Q: What is the target, and where does the binder sit on it?

A: It is a DUF86 domain-containing protein from Pseudomonadota, possibly just one domain of it. A 71-residue minibinder lays two helices against a target loop and the helical surface beside it. All structures and outcomes here are computed predictions, with no experimental measurement behind them.

Q: The target sequence is: MDKRQRALPLLLADITGAAREIADYVSVGREAFLADRMRQRAVIQCFEVIGEATKKLPDDFRSAHRQLPWRAMAAFRDKLIHDYFEVDLALVWTTASREIAAMLPELERLSSIPDLKKDA

The starting binder is: SLSPAEQELKDRMDFYNDAFDKQEKKVEEAEDEEEKEKLKKKLLEILMKQLAGLAGPLEAQAKEEAEAAAQ

The predicted pose of the binder on its target:
């Protein structure tokens, strides 16, 4: 098996861990989030972690789990890298507080499944 | 086979992935750099719409799974 399939549990742990951090950072509420530039930067960094790890996921794994928007997750990182000072904070808030939170249960499920067959 | 909620989620994902693929082809076929950049911005818009439309379906799927596990 190629090296990317052996790295799969680590990639999923990175994605899920960053998503948990986002959920924590936005738990303060919208107004507190929009008033806290350090918290905003931390959430943006978490999106970068998610995007980078998502790009490294094997294609067959992403095709098997189409209930998650892998391509969108990867592209959000690309937007943040090129448009940093023009990021729409309302969009970041909505994505972080609603969409990432909605994905978290499935990310937890995927990241906690024993993955012995993928190493064979 | 997929449950109705799983099938609906898959259908929504396929819809936006297909829209992305079509838009990506337009980007590849464009020769003018300004037109190409404009078309790339639309790629991001498609992906953000895909993401924004998923919380409801994902929440419904998670609720179905939790109810199944409880029974």

How do they meet?

A: On the binder's first helix, L9 and M13 lie against target loop residues Q67 to P69, D14 pairs with target R66, and F20 and D21 meet target R71. On the second, L47, M48, L51, L54 and L58 form a nonpolar stripe facing a target surface that includes P69, A72, F76, A102 and M103.

Q: The starting binder is our reference, then. What does L47I do?

A: It scores below the reference. Binder L47 rests against target R71 and A72, and with isoleucine the binder cannot be placed reliably. The two side chains are the same size, so branching next to the backbone may be the difficulty.

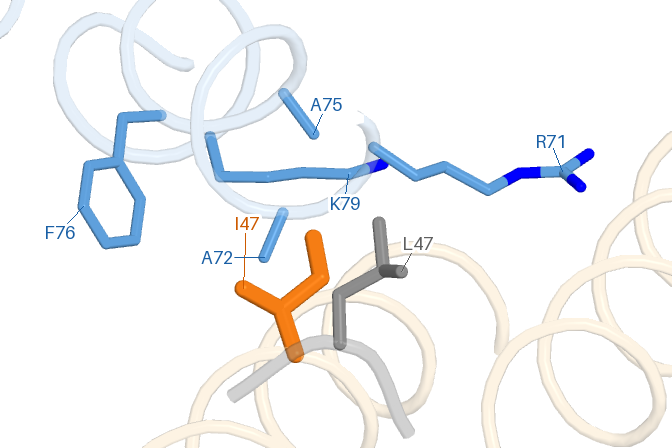
L47I beside target R71, A72, A75, F76 and K79, with the old side chain gray, the new one orange and target residues blue. The close-ups each come from a single predicted structure, whose polar contacts are dashed; the description keeps to bonds found in a majority of the models.

Q: And L54V, further along that helix?

A: Predicted affinity is higher, and this variant becomes the reference. Leucine touches target P69, while valine touches both P69 and M103. Binder Q50 also gains a hydrogen bond to the backbone of target A72, and binder K10 meets target Q67. The shorter side chain may let the helix settle closer.

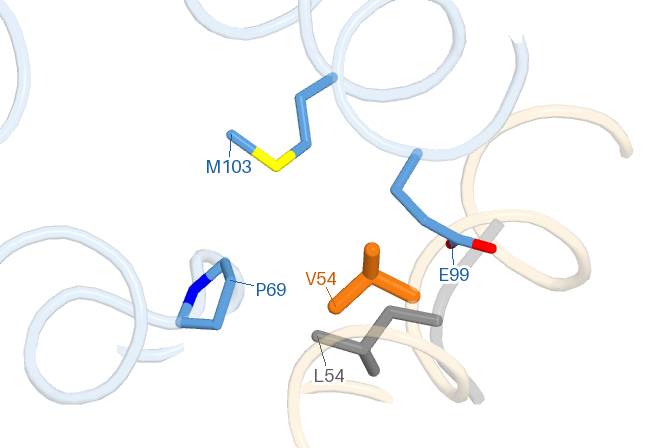
L54V with target P69, E99 and M103.

Q: What happens with L9F, on the first helix?

A: The variant scores below the reference. Leucine lies against target Q67, but phenylalanine meets target A102 and M103 in a shifted pose. New salt bridges form, including binder R12 to target E99, while binder M13 leaves target R66 and L68. The ring seems to favor another placement at the expense of the original fit along the loop.

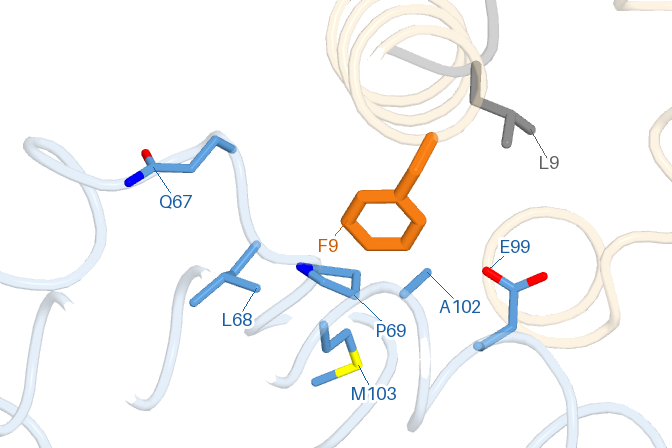
L9F with target Q67, P69, A102 and M103, the old binder laid onto the new pose.

Q: How does A55T fare?

A: Predicted affinity is far lower. Binder A55, on the second helix, sits against target R98, and threonine leaves no dependable binding arrangement. There may be too little room for a branched side chain, and threonine is also less suited to a helix than alanine.

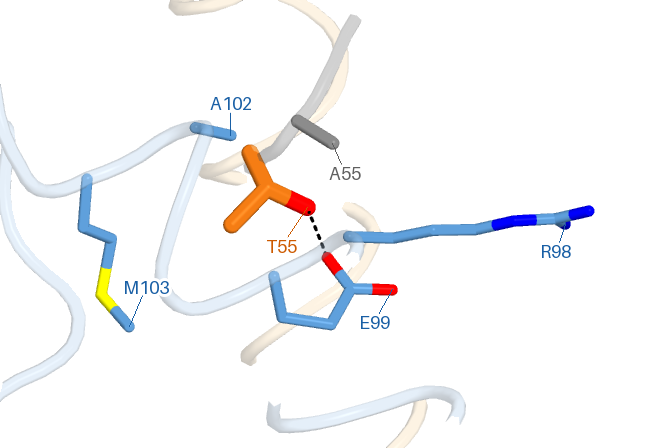
A55T with target R98, E99, A102 and M103.

Q: What about a charged side chain, L47R?

A: It scores far below the reference. Leucine's contact with target R71 and A72 gives way to an uncertain placement. A likely reason is that arginine brings positive charge to a nonpolar contact right beside the target's own positive R71.

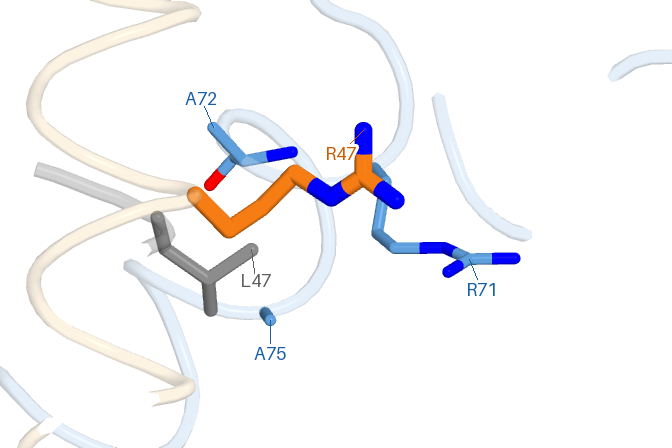
L47R with target R71, A72 and A75, the variant laid onto the earlier design's pose.

Q: And an aromatic one there, L47Y?

A: Predicted affinity is lower. Tyrosine keeps contact with target R71 and A72 and reaches A75, and binder E24 pairs with target R71. However, binder Q50 loses its hydrogen bond to target A72, and binder K10 leaves target Q67. The larger ring may fit only by displacing its neighbors.

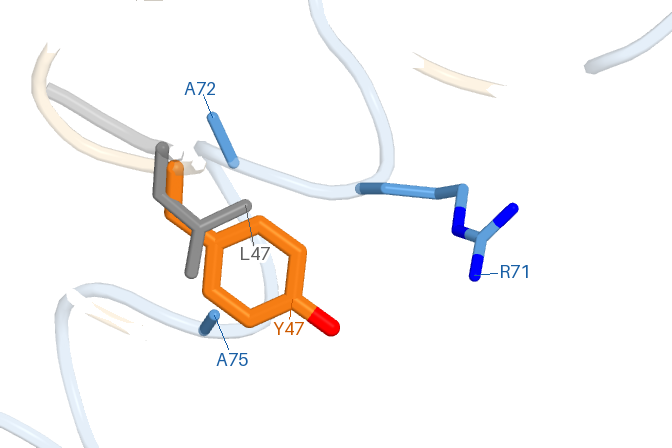
L47Y with target R71, A72 and A75.

Q: What does L51K give?

A: A variant that scores far below the reference. Binder L51, in the middle of the second helix's stripe, lies against target E99. Lysine could in principle pair with that glutamate, but no trustworthy pose emerges. The position probably needs nonpolar packing, and burying a charge is costly even near an opposite one.

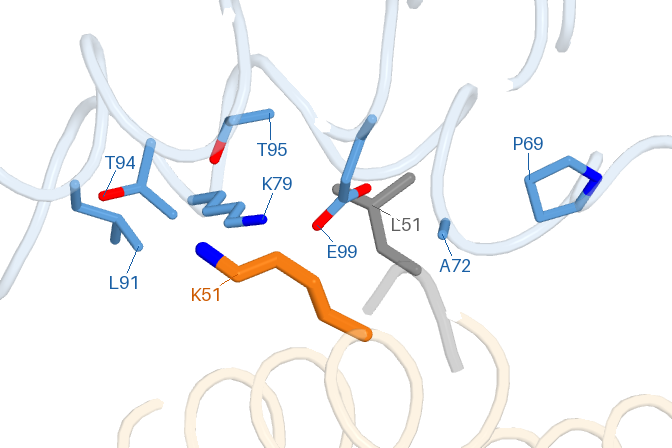
L51K with target P69, A72, T95 and E99 among the surrounding residues.

Q: How about G56T?

A: It scores level with the reference, so glycine stays. Either residue at this second-helix position only grazes target R98. Binder L58 loses contact with target M103, at no evident cost.

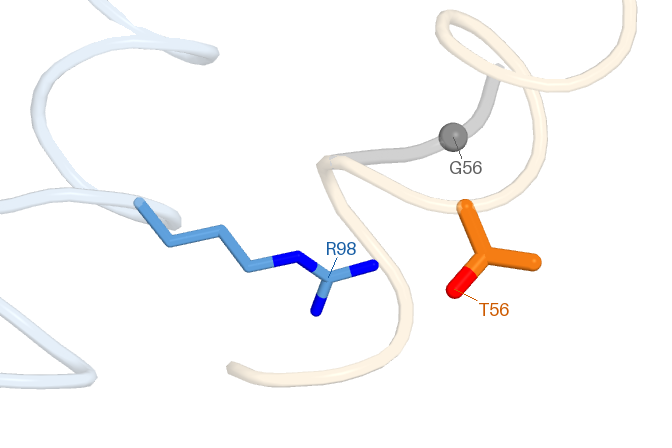
G56T with target R98.

Q: What is the result of A55I?

A: Predicted affinity is far lower. Alanine fits against target R98, whereas with isoleucine the binder's position is unresolved. Since polar threonine and nonpolar isoleucine both do badly, size or branching is a likelier cause than polarity.

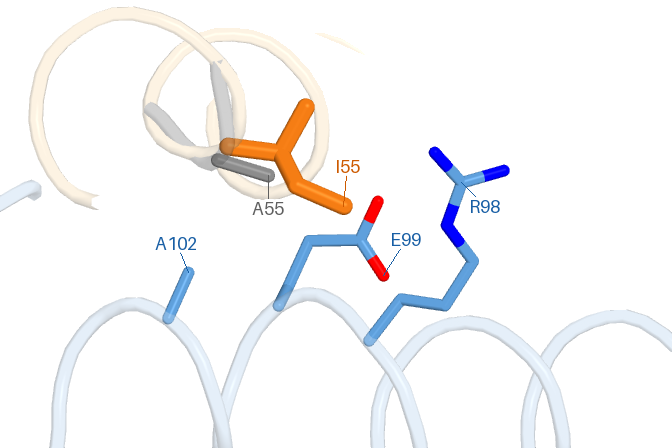
A55I with target R98, E99 and A102.

Q: Back on the first helix, what about F20I?

A: This variant scores far above the reference and replaces it, carrying L54V along. Isoleucine lies against target R71, as phenylalanine does, so the contact differences are elsewhere. Binder E24 gains a salt bridge to R71, binder M48 reaches target A75, and binder L51 reaches target T95. Some loop contacts go, including the bridge from binder D14 to target R66. Removing the ring may let the binder seat better on the target's helices.

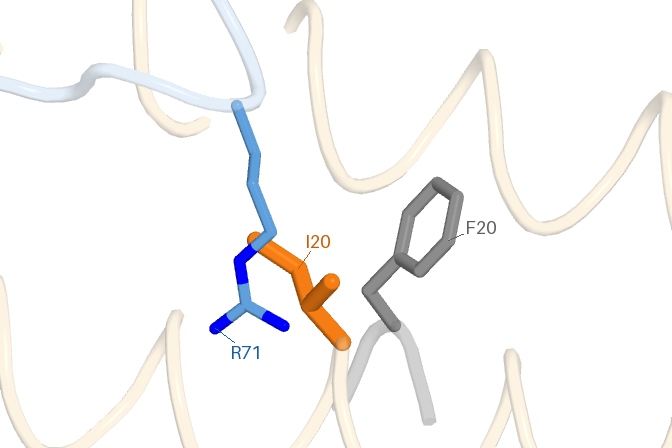
F20I with target R71.

Q: How does A62Q compare with that reference?

A: It scores below. Alanine, on the second helix, has no consistent partner, while glutamine hydrogen-bonds to the backbone of target A102 and touches P105. Meanwhile binder N17 loses its hydrogen bond to target R71, and binder M48 leaves target A75 and K79. The local gain may tilt the binder away from more useful contacts.

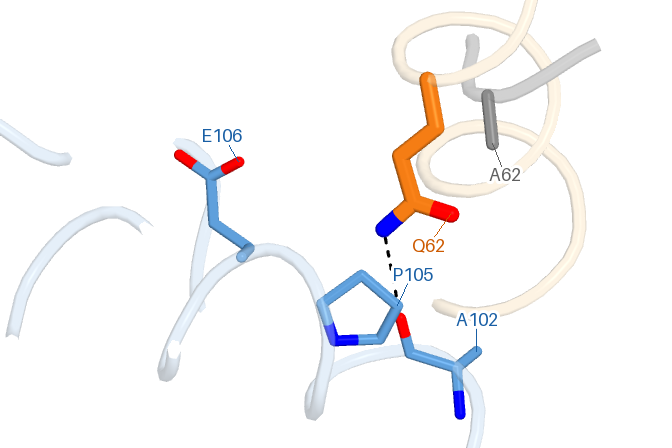
A62Q with target A102, P105 and E106.

Q: What does L47V do?

A: Predicted affinity is far lower. Leucine spans target R71 and A72, whereas valine touches A72 and F76. The bond from binder N17 to target R71 disappears, as does the contact of binder M48 with target A75 and K79. With isoleucine, arginine and tyrosine also trailing leucine, this position appears to need its particular length and shape.

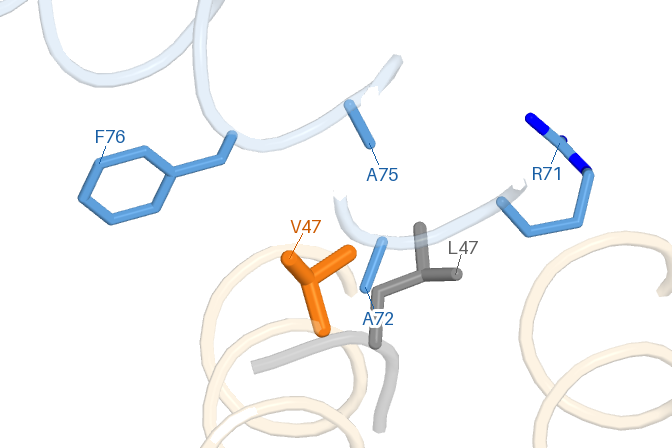
L47V with target R71, A72, A75 and F76.

Q: And D21W?

A: The variant scores below the reference. Aspartate on the first helix forms a salt bridge with target R71, while tryptophan finds no lasting partner. Binder N17 and I20 lose R71 as well, which suggests that the aspartate helps hold the arginine in place. A new bridge from binder E65 to target R109 apparently does not compensate.

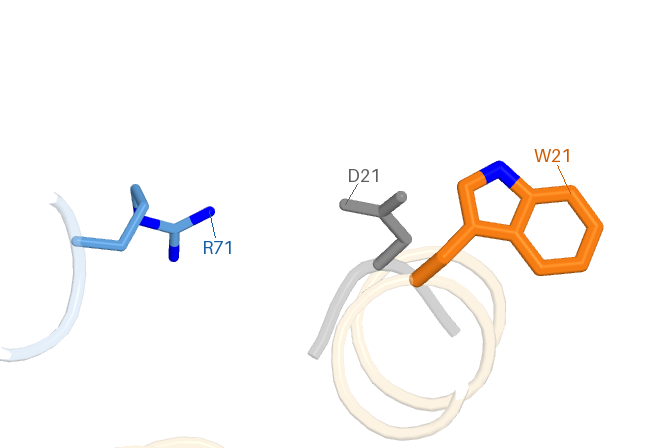
D21W with target R71.

Q: What comes of L9S?

A: Far lower predicted affinity. Leucine rests against target Q67, which the small, polar serine hardly reaches. Binder M13 and D14 gain contact with target R66, but binder N17 loses target R71 and binder M48 loses target A75 and F76. Taken with L9F, this suggests that a medium-sized nonpolar side chain here helps align the whole binder.

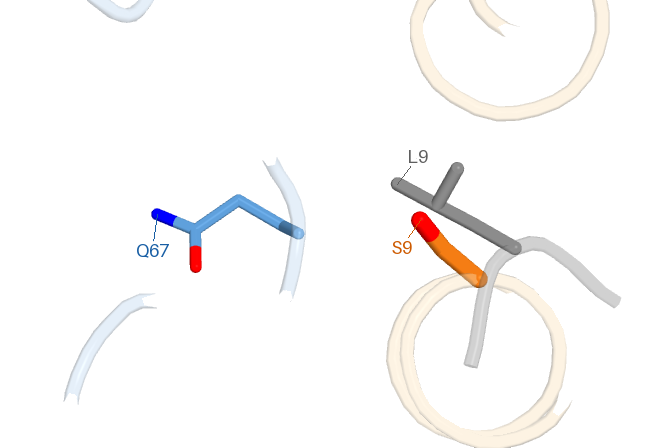
L9S with target Q67.

Q: How does A52Y turn out?

A: Predicted affinity is essentially unchanged, and alanine is kept. Alanine, on the second helix, just brushes target E99, while tyrosine lies against target F76 and L91. Binder L51 loses target T95. There seems to be room for a ring, but no net benefit from it.

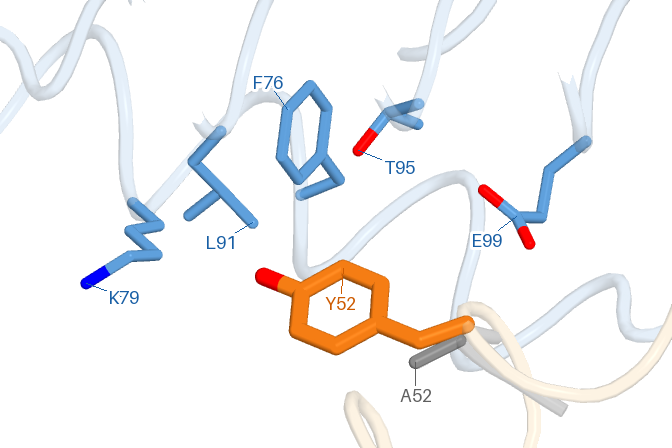
A52Y with target F76, K79, L91, T95 and E99.

Q: What about G56Y?

A: It scores below the reference. Tyrosine, like glycine, only skims target R98, so its own contacts do not explain the result. The backbone at binder V54 and A55 gains hydrogen bonds to target E99, while binder L9, L44 and L58 lose target Q67, K79 and A102, respectively. Since threonine is tolerated, the greater bulk may disturb the seating.

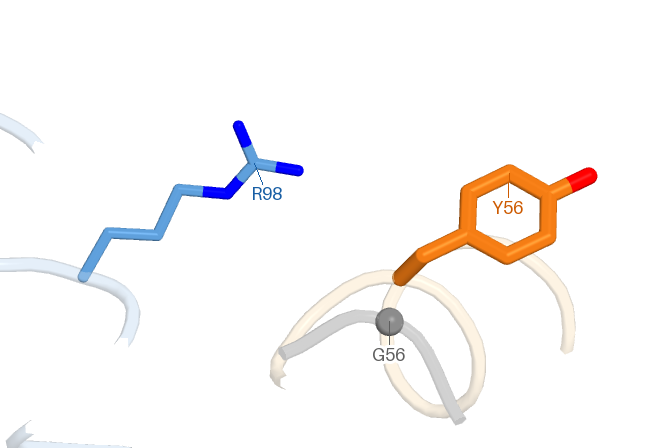
G56Y with target R98.

Q: And the charge reversal E65R?

A: Predicted affinity is higher, and the change is kept. In the reference, this second-helix glutamate has no stable target contact. Arginine forms a salt bridge with target E106 and lies along target R109, despite their like charges. Binder M13, L58 and E59 also gain contact with target R66, L68 and A102, respectively. The pairing and packing plausibly outweigh the repulsion.

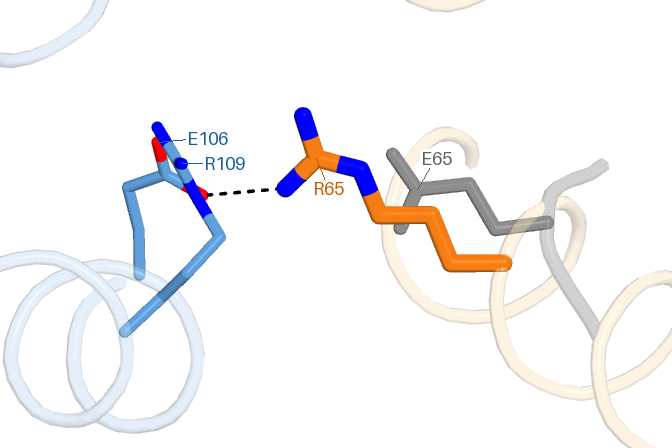
E65R with target E106 and R109.

Q: Which design ranks highest overall?

A: The one combining F20I, L54V and E65R, which scores far above the start and has a confidently predicted interface. Its sequence is: SLSPAEQELKDRMDFYNDAIDKQEKKVEEAEDEEEKEKLKKKLLEILMKQLAGVAGPLEAQAKERAEAAAQ

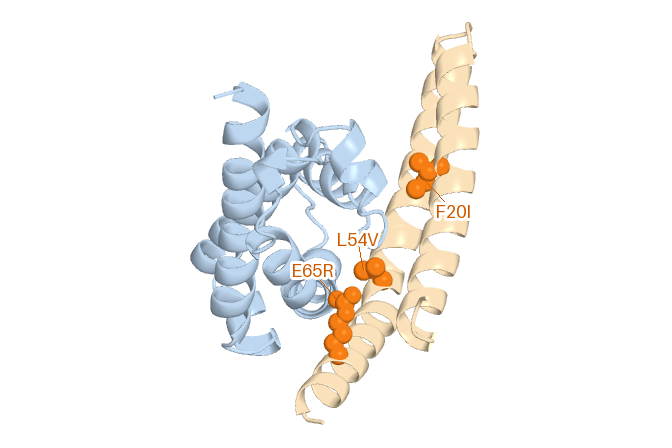
The whole final complex, with the target pale blue, the binder pale orange and the side chains changed by F20I, L54V and E65R as orange spheres.

Q: What does this target want from a binder?

A: The predictions favor a closely fitted nonpolar stripe on the binder's second helix. That means leucine at 47 against target R71, A72 and A75, leucine at 51 against target F76, T95 and E99, valine at 54 by target P69, and a small alanine at 55. Binder M48 and L58 extend the stripe, though no variant tests them.

On the first helix, they favor leucine at 9 against the target loop, isoleucine over phenylalanine at 20, and aspartate at 21, which joins binder N17 and E24 around target R71. Toward the binder's far end, arginine at 65 suits target E106.

They disfavor positive charge at binder positions 47 and 51, branched side chains at 55, and reshaping the leucines at 9 and 47 in either direction. Tyrosine at 56 and glutamine at 62 also lower predicted affinity, while tyrosine at 52 and threonine at 56 are merely tolerated. A new contact appears to help only when the rest of the interface stays well seated.